The target is a Ref family recombination enhancement nuclease from Yersiniaceae.

Target sequence: MKKADEKHVRAVVELGCIACYLDSGQLETPAEVHHVRVGQGAAQRAGWKQVLPLCPDHHRLGMNGKIAIHRGAKTFAAKYGSEVELLQVVESLVNGGSHD

Starting antibody Fv, with heavy chain (HC) and light chain (LC) each numbered sequentially: VH: QVQLQQSDAELVKPGASVKISCKASGYTLTSYYMHWVKQKPEQGLEWIGYISSVKDTKKYNEKFKGKATLTADKSSSTAYMQLNSLTSEDSAVYFCKMQGFHYWGQGTTLTVSS VL: DIVMTQSQKFMSTSLGNRVSVTCKASQNLVIVLAWFQQKPGQSPKTLIYSASNRASGVPDRFTGSGSGTDFTLTINNVQSEDLAEYFCQQYRNFLLTFGGGTKLEIK

Computed backbone of the complex, before any changes:
Amino acid sequence: MKKADEKHVRAVVELGCIACYLDSGQLETPAEVHHVRVGQGAAQRAGWKQVLPLCPDHHRLGMNGKIAIHRGAKTFAAKYGSEVELLQVVESLVNGGSHD
Amino acid sequence: QVQLQQSDAELVKPGASVKISCKASGYTLTSYYMHWVKQKPEQGLEWIGYISSVKDTKKYNEKFKGKATLTADKSSSTAYMQLNSLTSEDSAVYFCKMQGFHYWGQGTTLTVSS
Amino acid sequence: DIVMTQSQKFMSTSLGNRVSVTCKASQNLVIVLAWFQQKPGQSPKTLIYSASNRASGVPDRFTGSGSGTDFTLTINNVQSEDLAEYFCQQYRNFLLTFGGGTKLEIK
């Protein structure tokens, strides 16, 4: 992993769970790296820019009334939006709106 | 369960400075971001900036750079906003607003009068 | 900046009616939108976050809906204590922006 990718992943994890952020505005909740599948057709290459921060409950476990993306991707997307949309929100938060 | 308690109303003369406080109490996260918002009569809400008390990071609305200075004291869970070179245009109610769970302080009325 | 527009500045209704307050965003918010109630002389109170989640202690007659750029706060069975101004706010990024507000008057 390149140093720029390590810095990006660290910033994303330090942001906290993006689903917790949507749920309550909380920042810096415990977060795991979720690799997003974006691309064309059946072939997809995970890039280190294509990661979402999700707490264990929103990522894998689905406990405490939370929807886990790994346990129900369609249900998760119905509540929180698509993974592509969430990547854009994460980018806005990590970069502090510096792009625009 | 979280409460944001702001300092009392201020009546000051043009050219002065004031420092408004916002103390967080109750259930707290290990880290929080505190926003500051201005509201004038008959006008909407204006975002001034934020500060993270844990990371000592801050960001300002460009309109308020040089006007507002945000600080925080982590040990007392208190955020501060200093407003400098006051004019009548600074007369407003100022709110602190917590990022998590969107709690609001009760507001601090600032009146700048000659 | 993400511009938030509440095109209705004033609304008037009667007790028991249903009213809807609209909010439009200049960019896709997904669901990263909150609604606040501000009664005269008081601070804002959070009603809704994440477009549709009621905050603790908010009556179920308040509902939020929408996603993307178009959002609605609906008040069913309007009560006298609902006399207030209602604001939307985006939090898709840290540069918070607010709608201009909608004042609800009760006849």

Nothing here is measured at the bench; the structures and all effects on binding come from computation.

What happens with aspartate in place of LC Ile31, in CDR-L1?

Prediction: The mutant ranks worse than its parent, the starting design. Isoleucine rests against target Leu22 and Tyr80, whereas aspartate leaves both and only grazes target Lys79. A short, charged side chain is probably a poor partner for these nonpolar surfaces, even with a lysine nearby. The parent stays.

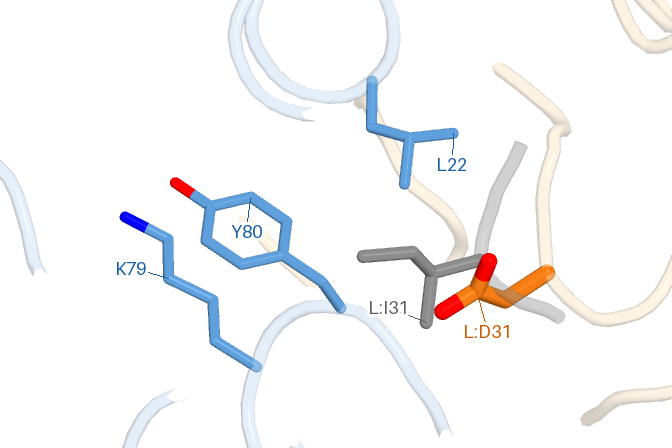
Aspartate (orange) in place of LC Ile31 (gray), with target Leu22, Lys79 and Tyr80 in blue. Throughout, dashed lines are the polar contacts of just the one model drawn; a bond that most other predictions lack is treated as absent in the text.

How does methionine fare in place of LC Ile31?

Prediction: It ranks about the same, and isoleucine is retained. Methionine keeps the contact with target Tyr80 but not Leu22, and hydrogen bonds from HC Phe101 and LC Tyr91 to the target backbone drop out. Set beside aspartate, this suggests that nonpolar character matters more here than exact shape.

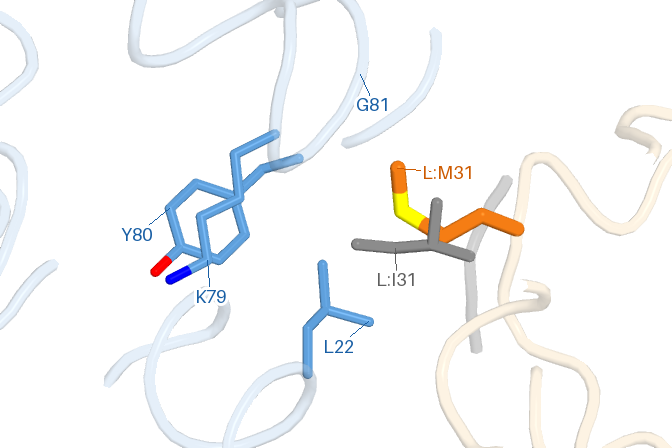
Methionine in place of LC Ile31, beside target Leu22, Lys79, Tyr80 and Gly81.

What about arginine in place of LC Tyr91, in CDR-L3?

Prediction: This substitution is expected to reduce affinity and is dropped. The tyrosine lies against target Tyr21 and Gly25 and hydrogen-bonds to the backbone of target Leu22. Arginine preserves only the bond from its own backbone to target Tyr21, and HC Phe101 also loses hold of target Ser24. A flexible, charged chain apparently cannot stand in for the ring and its hydroxyl.

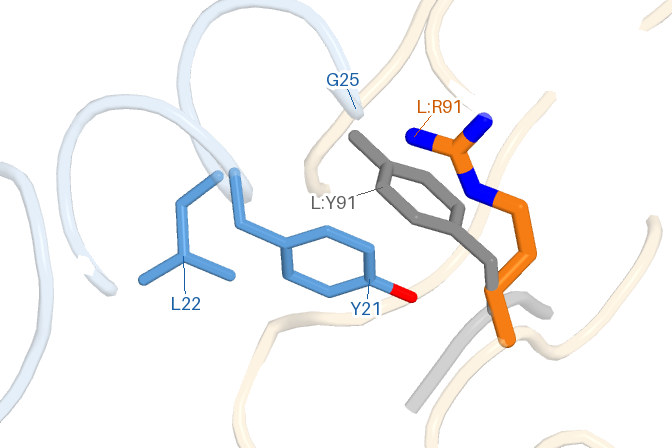
Arginine in place of LC Tyr91, with target Tyr21, Leu22 and Gly25.

What follows from tyrosine in place of HC His102, in CDR-H3?

Prediction: The mutant ranks better and becomes the parent. Histidine only brushes target Ser24 and Gly25, and tyrosine has no lasting target contact, so direct interactions do not explain the gain. Elsewhere, HC Tyr33 now meets target Glu28, LC Arg92 hydrogen-bonds to target Ser92, and HC Phe101 trades its backbone bond with target Ser24 for contact with target Gly25. The effect may come through the way the loop sits.

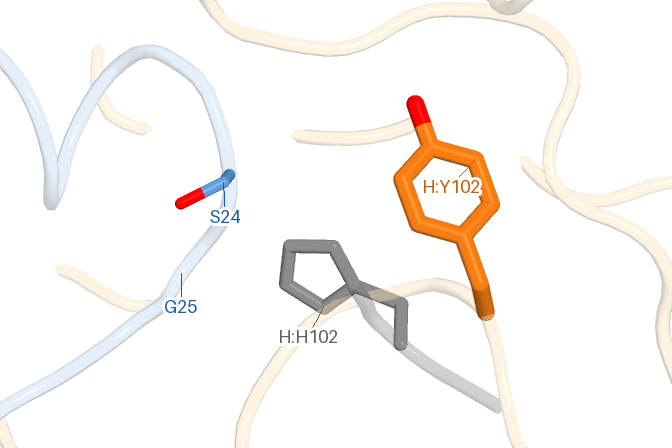
Tyrosine in place of HC His102, with target Ser24 and Gly25.

Back in CDR-L1, what does phenylalanine do in place of LC Val30?

Prediction: This mutant is predicted to bind more tightly. Valine reaches only target Glu85, while phenylalanine spans target Tyr80, Gly81 and Glu85. The larger, flat side chain likely covers surface that valine leaves open. Contacts also appear between HC Lys59 and target His99, and between LC Tyr91 and target Gly25. The parent now carries both HC Tyr102 and LC Phe30.

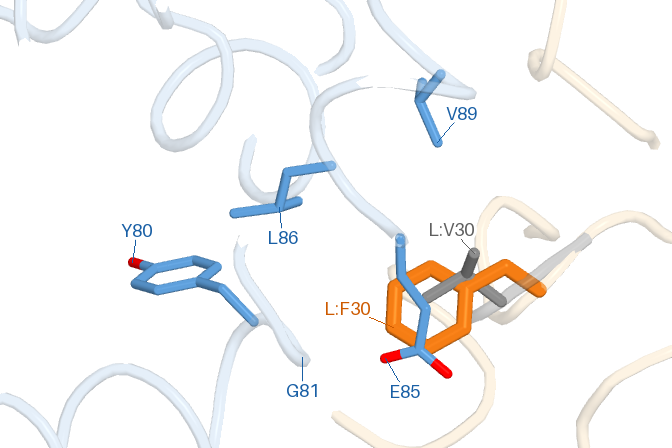
Phenylalanine in place of LC Val30, among target Tyr80, Gly81, Glu85, Leu86 and Val89.

What should we expect from threonine in place of HC Phe101, in CDR-H3?

Prediction: The calculation strongly disfavors it, so phenylalanine stays. In this parent, the residue sits against target Ser24 and Gly25 and again shares a backbone-to-backbone hydrogen bond with that serine. Threonine hardly reaches the serine, and HC Tyr33 loses its grip on target Glu28. The bulky ring may help seat the wider interface in a way that a small, branched residue cannot.

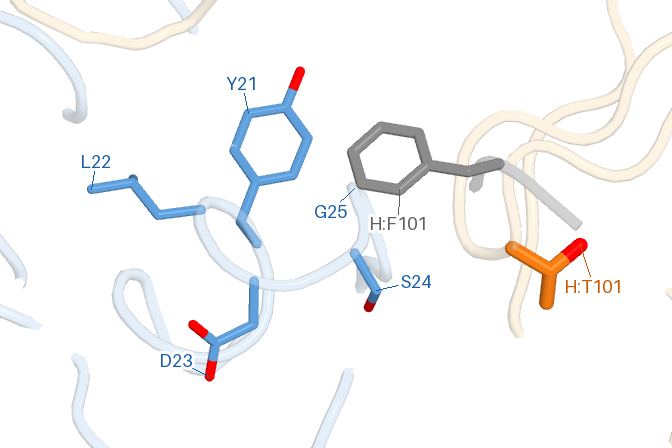
Threonine in place of HC Phe101, along target Tyr21 through Gly25.

Where does tryptophan in place of LC Phe30 leave the design?

Prediction: It ranks worse and is set aside. Tryptophan keeps the contacts with target Tyr80, Gly81 and Glu85, hydrogen-bonds to that glutamate, and extends to target Leu86 and Val89. Meanwhile, HC Lys59 lets go of target Gly96 and His99. Fitting the larger ring may shift the binder, though the richer local contacts would not by themselves suggest a loss.

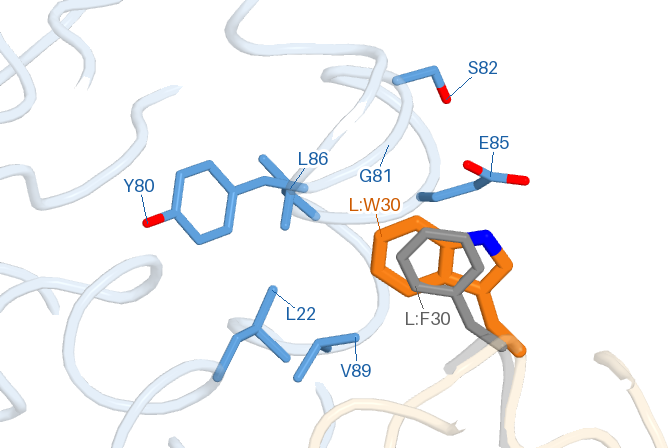
Tryptophan in place of LC Phe30, with target Tyr80, Gly81, Glu85, Leu86 and Val89.

What is the effect of phenylalanine in place of LC Leu95, in CDR-L3?

Prediction: Affinity is expected to stay about the same. Neither residue makes sustained contact with the target, and the rest of the interface is unchanged. The added ring seems to have nothing on the target to engage, and the parent keeps leucine.

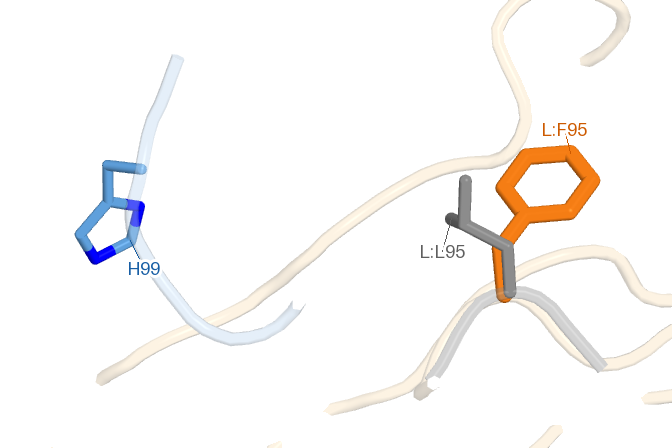
Phenylalanine in place of LC Leu95, shown with target His99.

And leucine in place of LC Ile31?

Prediction: The calculation has no clear preference, so isoleucine remains. In the current parent it merely skims target Lys79 and Tyr80. Leucine settles against that tyrosine, but the neighboring LC Phe30 exchanges target Tyr80 and Gly81 for target Gln88 and Val89. These shifts may cancel out, and once more a nonpolar replacement is tolerated.

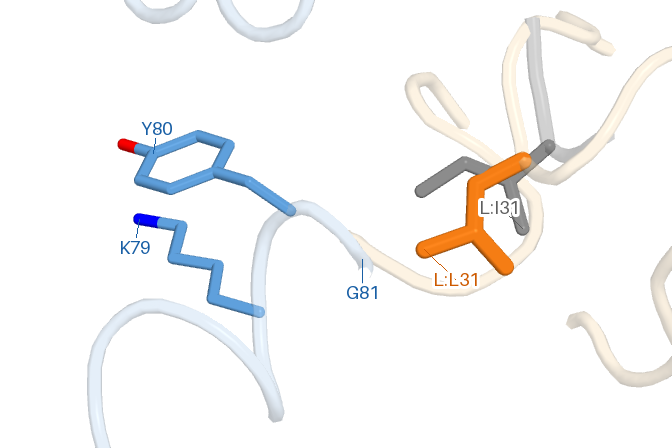
Leucine in place of LC Ile31, near target Lys79, Tyr80 and Gly81.

How does CDR-H3 respond to tyrosine in place of HC Gly100?

Prediction: The mutant is predicted to bind more weakly and is not kept. Glycine lightly touches target Ser24, Gly25 and Gln26, and tyrosine makes fuller contact with the serine and glutamine. However, HC Tyr33 loses its packing against target Glu28, and HC Lys59 leaves target Gly96 and His99 for a salt bridge with target Asp100. Making room for a side chain here may disturb the fit elsewhere.

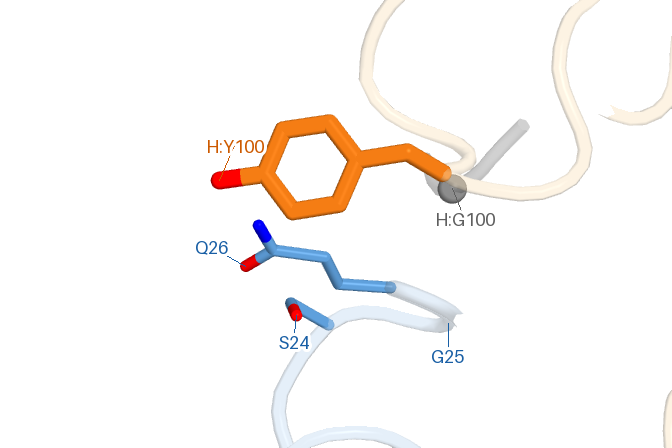
Tyrosine in place of HC Gly100, beside target Ser24, Gly25 and Gln26.

Over in CDR-H2, what comes of leucine in place of HC Lys59?

Prediction: Mutant and parent rank about equally, and the parent stands. Lysine hydrogen-bonds to the backbone of target Gly96 and leans on target His99, whereas leucine has no stable contact. These interactions probably contribute little, perhaps because they involve the end of the target chain, where proteins are often mobile. Their loss in other mutants is therefore weak evidence of a cause.

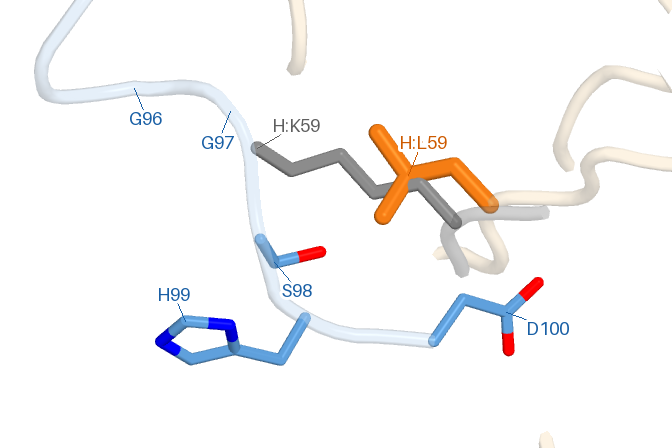
Leucine in place of HC Lys59, with target Gly96 through Asp100.

What if CDR-L3 has leucine in place of LC Arg92?

Prediction: Little change in affinity is expected, and arginine is kept. Both residues contact target Val89. Arginine hydrogen-bonds to target Ser92, while leucine rests against that serine and bonds to it through its own backbone. Despite some reshuffling elsewhere, the same two partners remain engaged, so the positive charge appears dispensable.

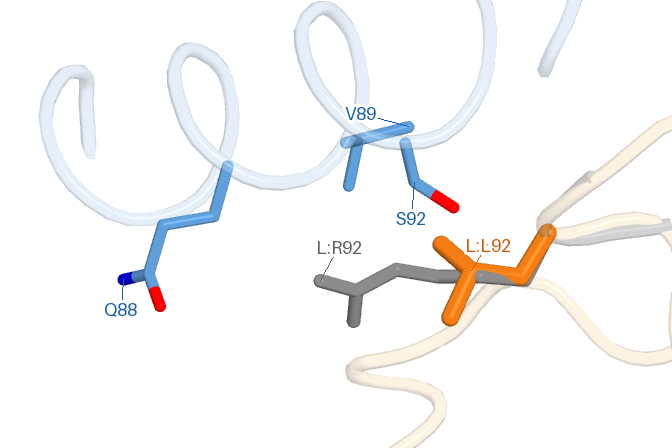
Leucine in place of LC Arg92, facing target Gln88, Val89 and Ser92.

How does the calculation judge glutamine in place of HC Gly100?

Prediction: It ranks far worse and is discarded. Where glycine skirts target Ser24 through Gln26, glutamine contacts target Tyr21 and hydrogen-bonds to it. At the same time, HC Gln99 loses its bond to the backbone of target Gly25, and LC Tyr91 no longer packs against target Leu22. The new interaction seems to come at the expense of more valuable ones.

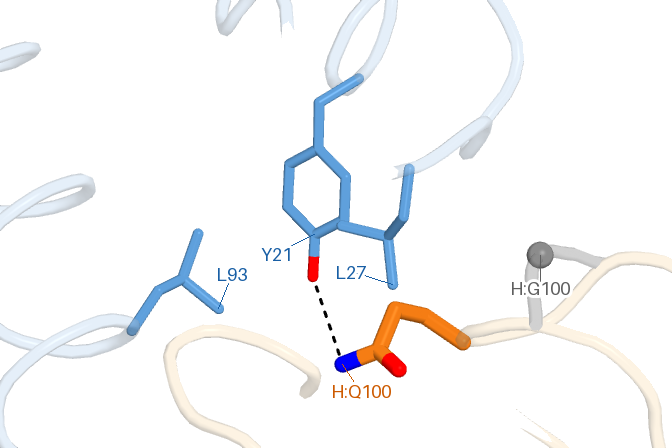
Glutamine in place of HC Gly100, with the parent overlaid on the new pose and target Tyr21, Leu27 and Leu93 drawn.

What, then, of glutamate in place of HC Gly100?

Prediction: This substitution is disfavored by the calculation, and glycine stays. Glutamate replaces glycine's glancing contacts with packing against target Gln26, and the only loss elsewhere is between HC Lys59 and target His99. The contacts explain little. The loop may need a backbone shape that comes most easily to glycine.

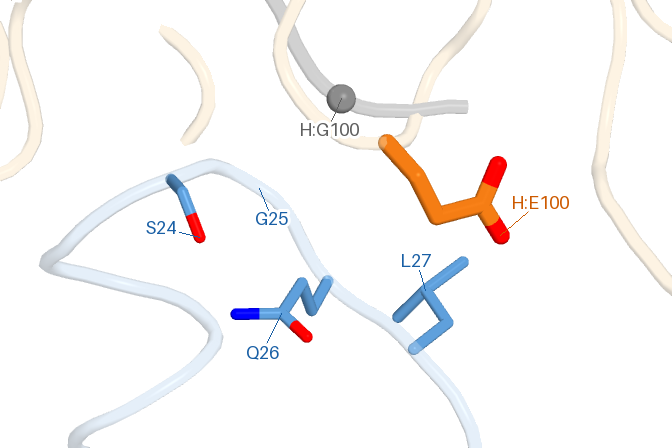
Glutamate in place of HC Gly100, alongside target Ser24 through Leu27.

And what does methionine do in place of HC Gly100?

Prediction: It is expected to reduce affinity sharply, leaving the parent unchanged. Methionine presses against target Tyr21 and Gly25, while LC Tyr91 loses its packing with target Leu22 and Gly25, and HC Gln99 with target Leu27. Aromatic, polar, acidic and nonpolar replacements all rank below glycine, which points to limited space or backbone geometry as the likely constraint.

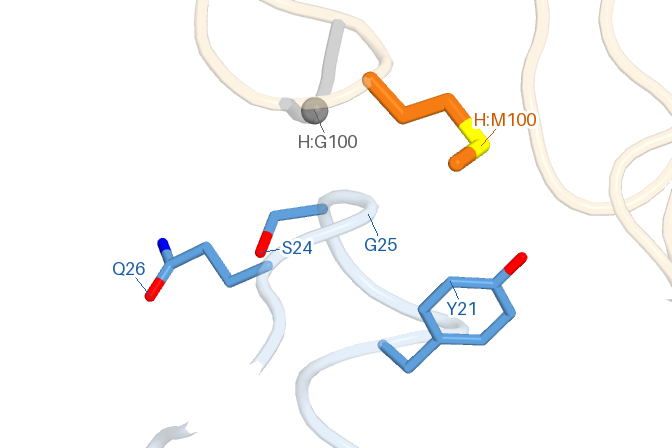
Methionine in place of HC Gly100, with target Tyr21, Ser24, Gly25 and Gln26.

One position along, how does glutamine fare in place of HC Phe101?

Prediction: Weaker binding is predicted, so the substitution is not adopted. Glutamine keeps both the backbone bond and the packing with target Ser24 but misses target Gly25, and LC Tyr91 stops packing against target Leu22. Its length may preserve more of the arrangement than threonine does, yet neither offers phenylalanine's broad nonpolar face.

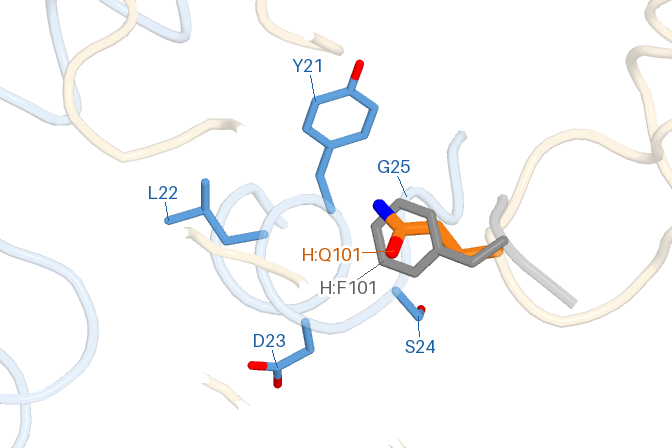
Glutamine in place of HC Phe101, along target Tyr21 through Gly25.

What happens with tyrosine in place of LC Phe30?

Prediction: The mutant ranks worse, and phenylalanine is retained. Tyrosine covers the same target Tyr80, Gly81 and Glu85 and adds hydrogen bonds to the backbone of the first two. Nearby, contact with target Leu22 passes from LC Val32 to LC Ile31. As with tryptophan, the new bonding may not repay the cost of fitting a larger ring system or substituent and taking a polar group out of water.

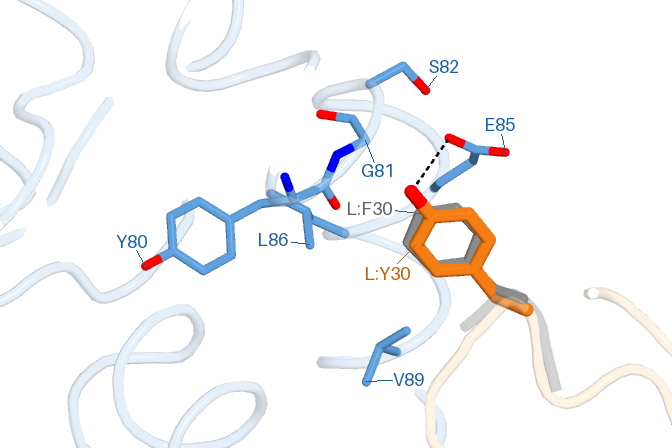
Tyrosine in place of LC Phe30, among target Tyr80, Gly81, Ser82 and Glu85.

What results from serine in place of LC Tyr91?

Prediction: The calculation disfavors it, and tyrosine stays. Serine keeps the bond from its backbone to target Tyr21, but gives up the packing with target Tyr21, Leu22 and Gly25 and the bond to that leucine's backbone. New hydrogen bonds from HC Ser31 to target Glu28 and from HC Gln99 to target Tyr21 evidently do not compensate. As with arginine, the backbone interaction alone seems insufficient.

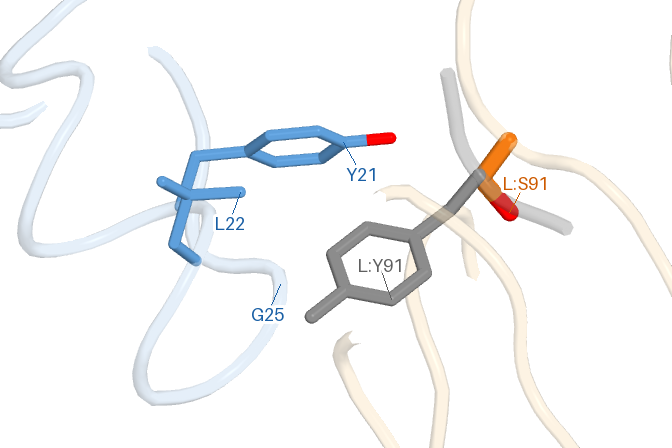
Serine in place of LC Tyr91, with target Tyr21, Leu22 and Gly25.

The best design overall carries tyrosine in place of HC His102 and phenylalanine in place of LC Val30. It ranks far better than the starting design, and its interface is modelled with confidence.

Final sequence: VH: QVQLQQSDAELVKPGASVKISCKASGYTLTSYYMHWVKQKPEQGLEWIGYISSVKDTKKYNEKFKGKATLTADKSSSTAYMQLNSLTSEDSAVYFCKMQGFYYWGQGTTLTVSS VL: DIVMTQSQKFMSTSLGNRVSVTCKASQNLFIVLAWFQQKPGQSPKTLIYSASNRASGVPDRFTGSGSGTDFTLTINNVQSEDLAEYFCQQYRNFLLTFGGGTKLEIK

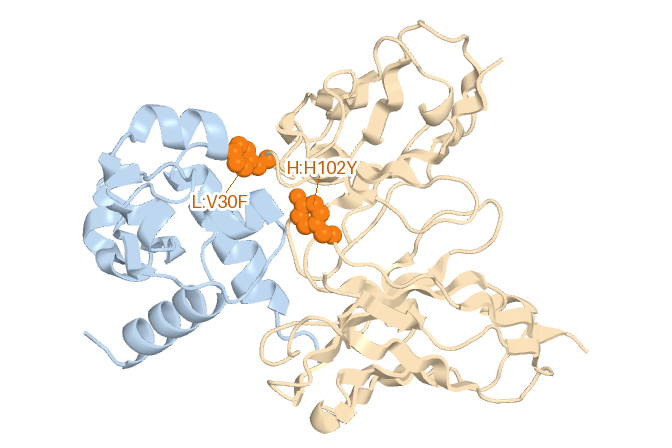
The whole final complex, with the target pale blue, the binder pale orange and the side chains that differ from the start as orange spheres.

So what does this target want from a binder? The predictions favor a close fit around target Tyr21 through Glu28, with tyrosine at LC 91, phenylalanine at HC 101 and glycine at HC 100. Tyrosine is preferred to histidine at HC 102, probably indirectly. The modelled interface also rests on positions never varied: HC Tyr33 and HC Lys55 engage target Glu28, HC Gln99 and LC Ser50 hydrogen-bond to the target backbone, and LC Val32 and LC Phe94 cover nonpolar residues including target Leu22, Leu27, Val89 and Leu93.

Against target Tyr80, Gly81 and Glu85, the predictions favor phenylalanine at LC 30, with a nonpolar neighbor at LC 31. HC 59, LC 92 and LC 95 each tolerate the one replacement tried. The calculation disfavors aspartate at LC 31, any tested side chain at HC 100, removal of the rings at LC 91 or HC 101, and tyrosine or tryptophan at LC 30, even though those two add hydrogen bonds.